# Reshaping a minibinder against a CheW-like domain

The target is a CheW-like domain-containing protein from Blastocatellia, and the sequence may represent one domain of it.

Target: MNKSLHDSDEPSCGGKIRKLQLLRAGSVQFAILADEIAAIVDWREPTPLPHAPKSVLGVASVQARMLTVFDLATLLGESSSSDEPFQHIVALRGDEQLALAVENLGELIEIADDEFAATRERAGTLVSGVLNHGGGEINILNVKELFPTAIQGRERRRRRFQTS

Starting minibinder, 69 residues: SSELEKEIERLRRKLGKDFKGFQTAYRIVREEPKKELKGKVDEEEKEKKVEENGLQMIKLFLLIYEANQ

Here is the predicted structure of the unmutated complex.
């Protein structure tokens, strides 16, 4: 029933590896799964959208996909004291049409699949977990929360204005 | 004369005076994919991607507009 002939010579447990792409946004390191990345291209200025939150830089076409480009540091409330220019756009896979503006790419690291699963304590939040690597902490990014975090934060501020 | 044009007109009616601000961004983003696809795909596939991008842009505009009300 199972097609195990291709896997008969390999251990079936503990062998899966996840690849994480490290990213720098301001003073903090973040990571996403490499298989969430569709392309990494050189930075170019996104077209701004009127009334968008500051964490949404605008839209850009990457490989013929229209993508919403997020400033990850601004979205997370990180320090914007860095004068470093954006150097890359990280286009994400999926129908959400998302991209990240980053200053620097870090290394691509490997982690066991069960170790990665153990880091995801807060699956419903933008930073879904933390990984220790190289003596520092790396924030695991839940890319599905980019839009909700950017948009819902603005809507809640406007509702505060109307409670008096 | 496409579904895209019908949805743009629906957006214009919904946004009213705010539509003018989105119109410029929409035109730019709509045309960039055409340049990227030049000579790489047939005309039918190019039109599909252009329409898909346009409809996604309208969805994005509506999300931003509704969050600001």
């Amino acid at each position: 029933m199972n097609k195990s002939l291709h896997d008969s010579d390999e251990p079936s447990c503990g062998g899966k590896i996840r690849k994480l792409q490290l990213l720098r946004a301001g003073s903090v390191q973040f990571a996403i799964l490499a298989d969430e990345i569709a392309a990494i291209v050189d930075w170019r200025e996104p077209t701004p959208l009127p009334h968008a939150p500051k964490s949404v830089l605008g839209v850009a076409s990457v490989q013929a996909r229209m993508l919403t480009v997020f400033d990850l540091a601004t979205l997370l409330g990180e320090s914007s004291s860095s004068d470093e220019p954006f150097q890359h756009i990280v286009a994400l896979r999926g129908d959400e049409q998302l991209a990240l503006a980053v200053e620097n790419l870090g290394e691509l690291i490997e982690i066991a699949d069960d170790e990665f699963a153990a880091t995801r304590e807060r699956a419903g939040t933008l930073v879904s977990g933390v990984l220790n690597h190289g003596g520092g902490e790396i924030n695991i990014l839940n890319v599905k929360e980019l839009f909700p975090t950017a948009i819902q934060g603005r809507e809640r501020r406007r509702r505060r204005f109307q409670t008096s | 004369s496409s579904e895209l044009e019908k949805e743009i007109e629906r957006l214009r009616r919904k946004l009213g005076k705010d539509f003018k601000g989105f119109q410029t961004a929409y035109r730019i983003v709509r045309e960039e994919p055409k340049k990227e696809l030049k000579g790489k795909v047939d005309e039918e596939e190019k039109e599909k991607k252009v329409e898909e991008n346009g409809l996604q842009m309208i969805k994005l505009f509506l999300l931003i507009y509704e969050a600001n009300q």

The target site includes a loop from R44 to P53, strands bearing V59, S61 and M66 with Q63 and A64 between them, a loop at D95–Q97, and a helix bearing F147 and I151. The binder meets it with helices 2 and 3. All structures and binding effects here are computed from models, not measured.

Each mutant is built on the running best, initially the starting design, and compared with it. Changes always refer to binder positions.

## 1. D18S

Predicted engagement of the target by the D18S mutant is essentially unchanged. D18, in helix 2, only grazes target H51, and serine makes no lasting contact, so little appears to be at stake. The change is not kept.

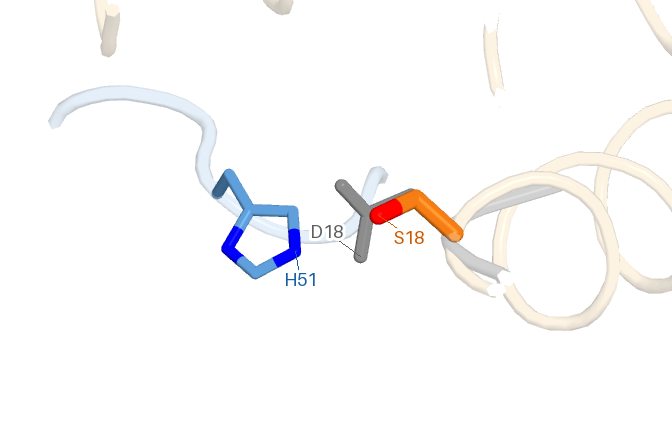
D18S near target H51, with the old side chain gray, the new one orange and target residues blue. Throughout, dashed lines are the polar contacts of just the one model drawn; some don't hold up in repeat predictions, and the text doesn't count them.

## 2. L60F

Following L60F, predicted binding is reduced. In helix 3, L60 lies against target L49 and F147. Phenylalanine retains F147 but trades L49 for E96 and Q97, while binder M57 and I64 lose contact with target M66 and L49, respectively. The larger ring may disturb the surrounding fit. Leucine stays.

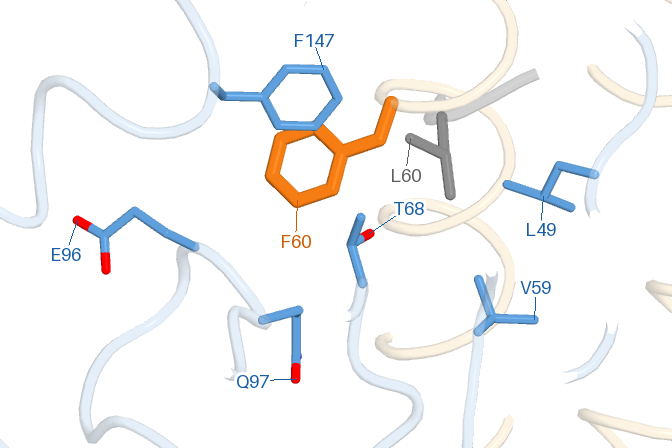
L60F among target L49, E96, Q97 and F147.

## 3. M57F

For the binder carrying M57F, modelled association is on par with the running best. This helix 3 position keeps its nonpolar contacts with target V59 and M66 and adds L49, but binder F61 loses L49. The gains and losses may cancel, and methionine is retained.

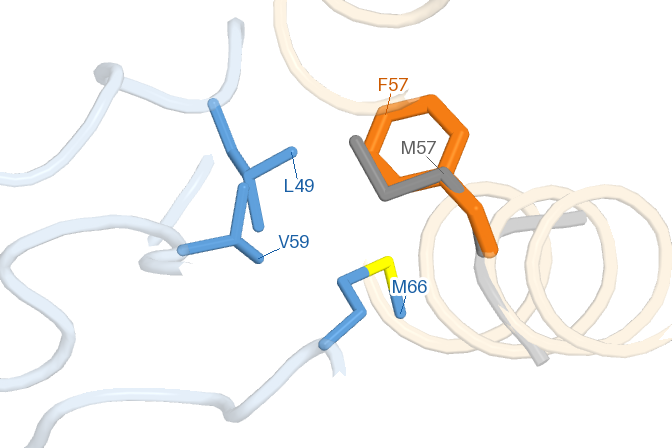
M57F beside target L49, V59 and M66.

## 4. E52D

E52D basically leaves predicted binding as it was. Neither acidic side chain makes a persistent target contact from this helix 3 position, so shortening it probably matters little. The change is set aside.

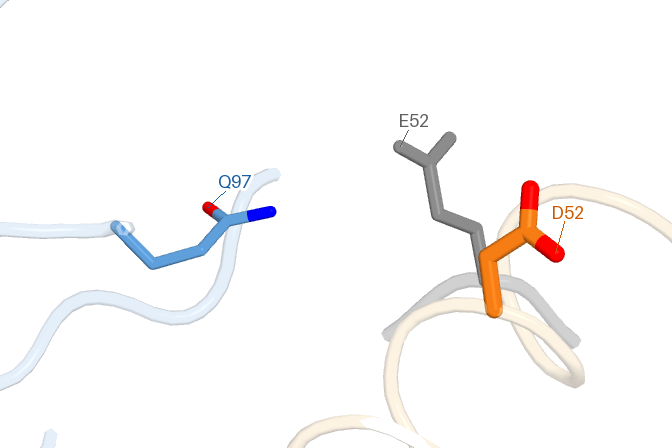
E52D with target Q97.

## 5. E36N

The binder is changed by E36N, and the predicted result is impairment. From helix 2, E36 forms a salt bridge with target R44 and hydrogen bonds to S61 and the backbone of Q63 and A64. Asparagine merely brushes S61, probably because it is too short to reach these partners. Glutamate stays.

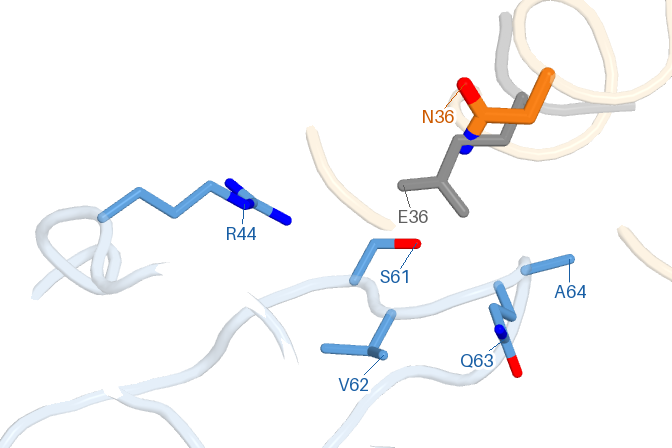
E36N facing target R44, S61, Q63 and A64.

## 6. K46I

In a word, the prediction for K46I is better. Neither residue at this helix 3 position has a steady contact with the target. Elsewhere, binder D18 gains a hydrogen bond to target H51, but several other interactions disappear, so the contacts do not explain the gain. This mutant becomes the running best.

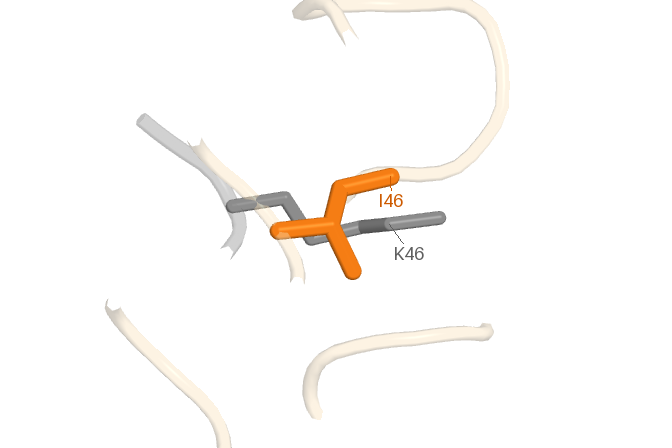
K46I, with no target residue close enough to be drawn.

## 7. I28K+G54A

Predicted engagement by the I28K+G54A mutant wanes. In helix 2, lysine rests against target T47 just as isoleucine does, and position 54, in helix 3, stays out of contact. Binder Q56 loses its contact with target M66. The decline cannot be assigned to either change, and both are dropped.

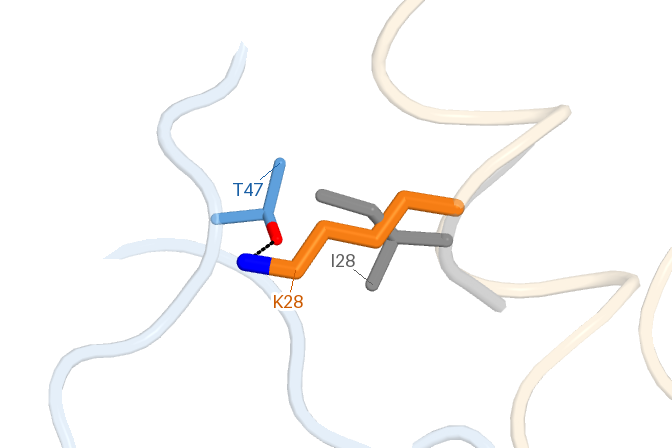
I28K beside target T47.

## 8. I28H+Q56E

Following I28H+Q56E, modelled binding is reduced. Histidine maintains the contact with target T47. In helix 3, Q56 lies against target M66, whereas glutamate only skims M66 and Q97. A charge may suit that nonpolar neighbor poorly, but losing I28 could also be responsible. Neither change is kept.

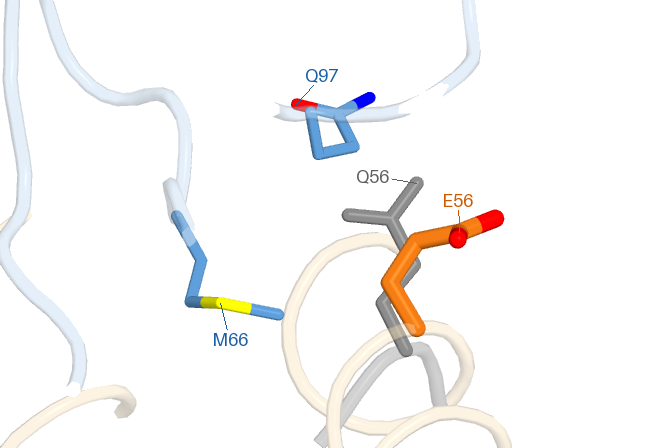
Q56E near target M66 and Q97.

## 9. V29Y+M57A

For the binder carrying V29Y+M57A, predicted association is strongly disfavored relative to the running best. In helix 2, tyrosine preserves valine's contacts with target V59 and M66. Alanine, however, gives up all of methionine's contacts with target L49, V59 and M66. Uncovering this hydrophobic patch is a plausible cause, although the bulky tyrosine may contribute. Both changes are discarded.

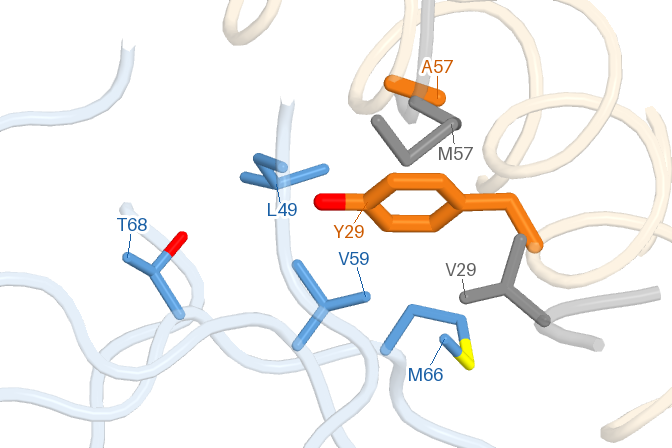
V29Y+M57A over target L49, V59, M66 and T68.

## 10. P33M

What P33M does is boost predicted binding by a large margin. In helix 2, P33 contacts target A64, while methionine reaches both A64 and M66. The binder also settles into a different position, bringing its F22 against target L49 and P50 and its Y26 against M66, at the expense of some other contacts.

The longer nonpolar side chain probably covers the target better. Proline also lacks the backbone NH used in helical hydrogen bonding, so replacing it may steady the helix. The running best is now K46I+P33M.

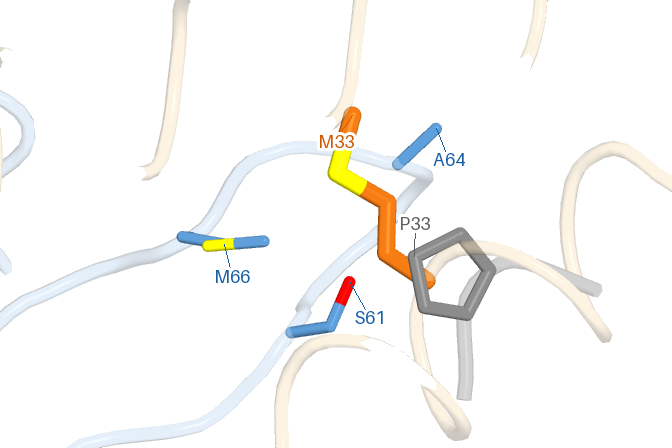
P33M beside target S61, A64 and M66.

## 11. E32D

The binder is changed by E32D, with no net effect predicted. E32, in helix 2, hydrogen bonds to the backbone of target S61, which the shorter aspartate scarcely reaches. That bond appears dispensable. The running best stands.

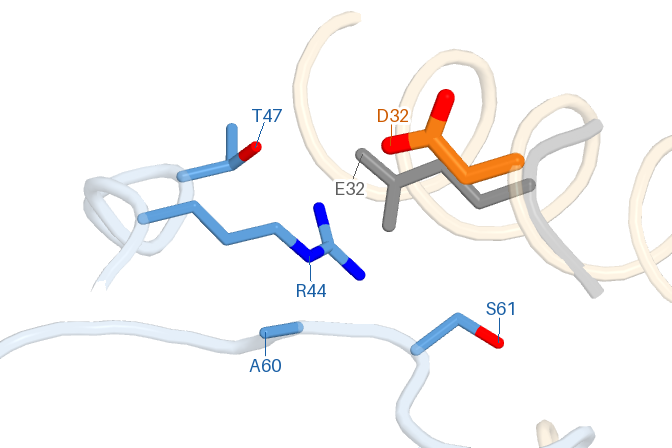
E32D near target R44, T47 and S61.

## 12. E32Q

The prediction for E32Q can be summed up as neutral. Glutamine matches glutamate's length and preserves the bond to the target S61 backbone, suggesting that charge is not essential here. The change is not adopted.

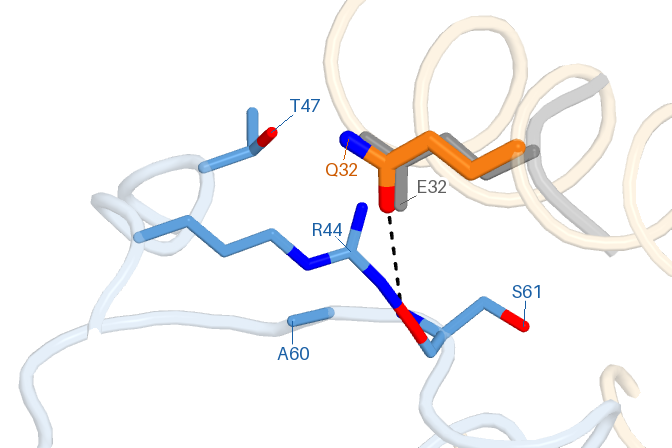
E32Q near target R44, T47 and S61.

## 13. L60N+F61Y

Predicted engagement by the L60N+F61Y mutant intensifies. In the running best, L60 contacts target E96 and F147. Asparagine remains against F147 and hydrogen bonds to the E96 backbone. Next along helix 3, F61 contacts target L49 and A52, while tyrosine lies against L49 and P50 and hydrogen bonds to the P50 backbone.

Loops often leave backbone groups available for bonding, which may explain why polar groups suit these positions. Neither change is tested alone, so the credit belongs to the pair. Both join the running best.

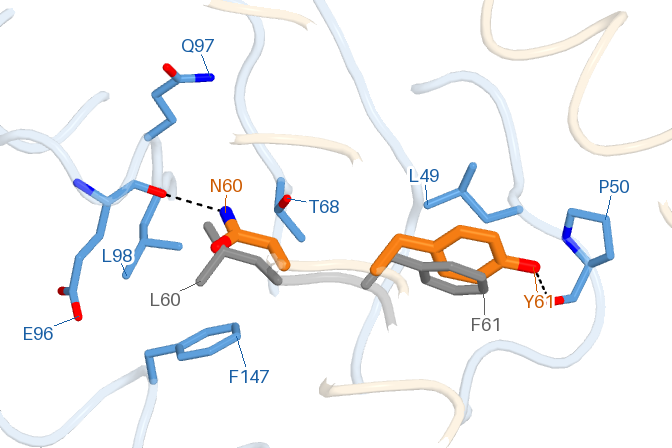
L60N+F61Y among target L49, P50, E96 and F147.

## 14. D18N

Following D18N, predicted binding is unaltered. D18 now lies against target H51 and hydrogen bonds to it. Asparagine does the same and also touches P50, so a neutral group appears to serve equally well. Aspartate is retained.

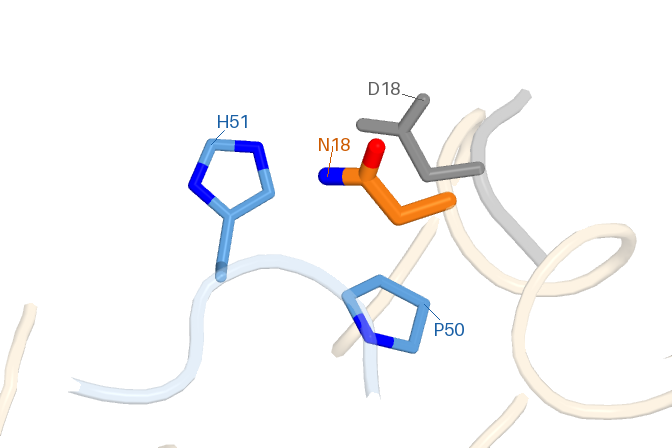
D18N beside target P50 and H51.

## 15. A67Y

With A67Y, modelled association is on par with the running best. Alanine, late in helix 3, already contacts target I151, and tyrosine extends to Q152 as well. The ring seems to be accommodated without adding much, and it is not kept.

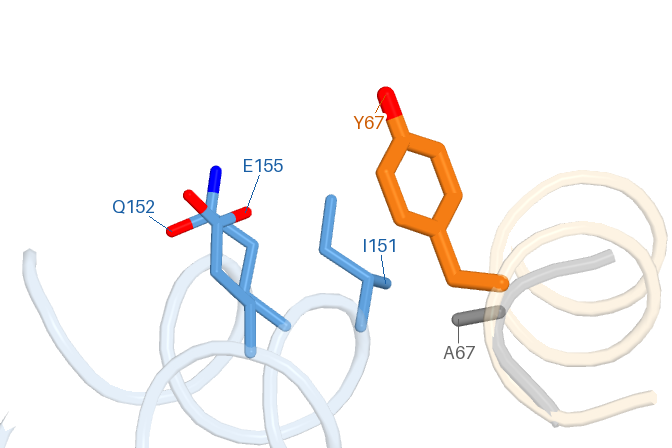
A67Y near target I151, Q152 and E155.

## 16. L37M

L37M leaves expected binding much as it was. Both side chains offer target A64 a nonpolar surface from helix 2, which probably makes them interchangeable. Leucine stays.

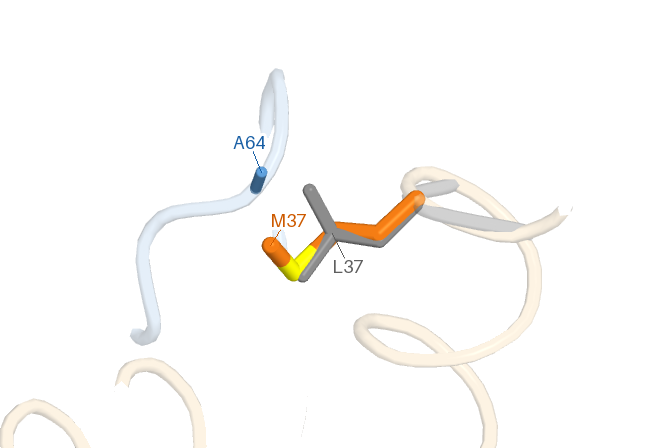
L37M beside target A64.

## 17. E32L+E36Q

The binder is changed by E32L+E36Q, and no net effect on binding is predicted. In the running best, E32 holds the salt bridge to target R44 and bonds to the S61 backbone; leucine loses both. Q36 keeps glutamate's hydrogen bonds to target S61 and the A64 backbone, and exchanges the Q63 backbone bond for one to the S61 backbone.

Set beside E36N, this suggests that reach matters more than charge at position 36, although the backgrounds differ. The pair is not carried forward.

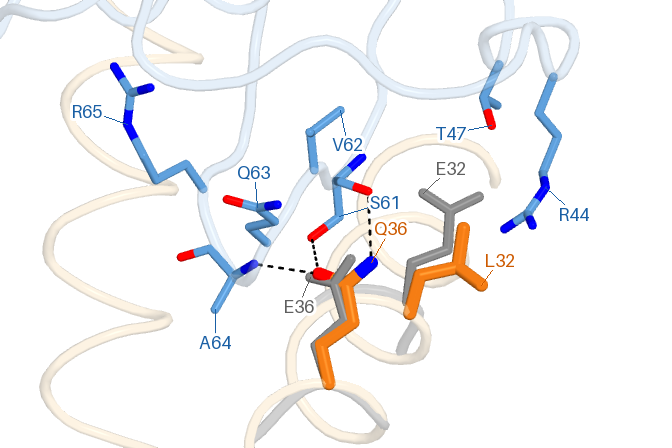
E32L+E36Q near target R44, S61, Q63 and A64.

## 18. G21K+N68Q

In a word, G21K+N68Q is predicted to be neutral. In helix 2, lysine lies against target P50, which glycine hardly touches. At the end of helix 3, glutamine preserves asparagine's contact with target P53. The added contact brings no evident benefit, and neither change is kept.

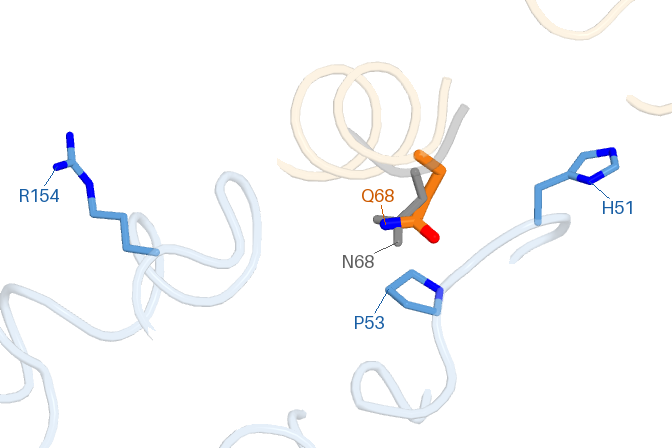
N68Q near target H51, P53 and R154.

## 19. E52R+E66F

Predicted engagement by the E52R+E66F mutant remains about the same. Both positions lie in helix 3. Arginine, like glutamate, only grazes target Q97, and phenylalanine loses a faint contact with target E155. Their marginal placement may explain why such different chemistry is tolerated. The running best stands.

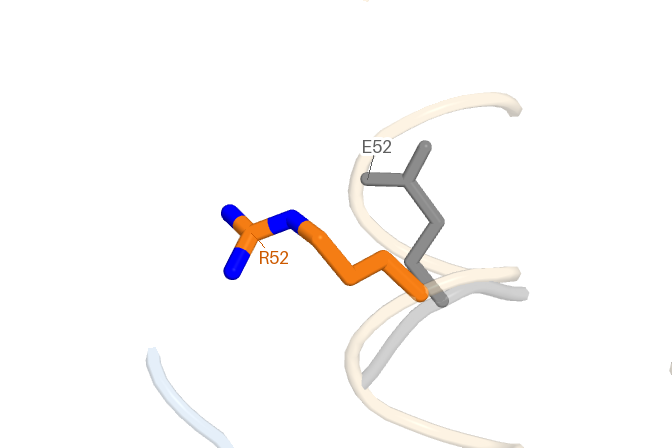
E52R, with no target residue close enough to be drawn.

## The resulting design

The best design is P33M+K46I+L60N+F61Y. It is predicted to bind far better than the starting design, and its interface is modelled with confidence.

Final sequence: SSELEKEIERLRRKLGKDFKGFQTAYRIVREEMKKELKGKVDEEEIEKKVEENGLQMIKNYLLIYEANQ

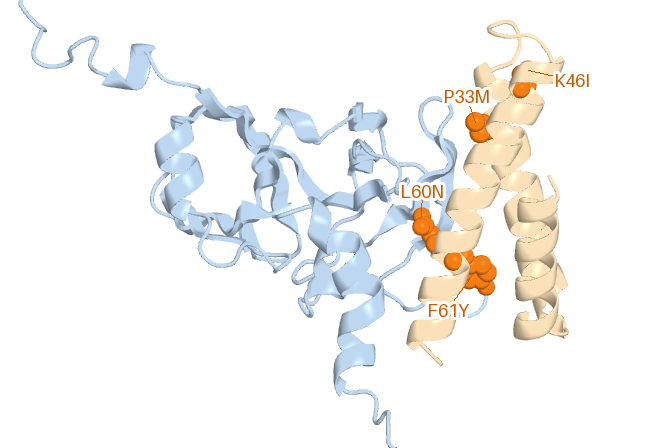
The final complex, with the target pale blue, the binder pale orange and side chains that differ from the start as orange spheres.

## What this target wants

The predictions favor hydrophobic coverage of target V59, A64 and M66, supplied by binder V29, M33 and a large side chain at 57, either methionine or phenylalanine. Methionine in place of proline at 33 gives the largest modelled gain from a single change.

Around this patch, they favor hydrogen bonds to the target's backbone. Binder position 36 appears to need a polar side chain as long as glutamate or glutamine to span target S61 to A64. Binder N60 and Y61, as a pair, bond to target E96 and P50 while staying against F147 and L49. Isoleucine at binder position 46 is also favored, for reasons the contacts leave open.

The predictions disfavor asparagine at 36, phenylalanine at 60, both pairs that replace I28 and, most strongly, V29Y+M57A. Binder positions 18, 21, 32, 37, 52 and 66–68 tolerate the replacements tried, but extra contact there yields no predicted gain.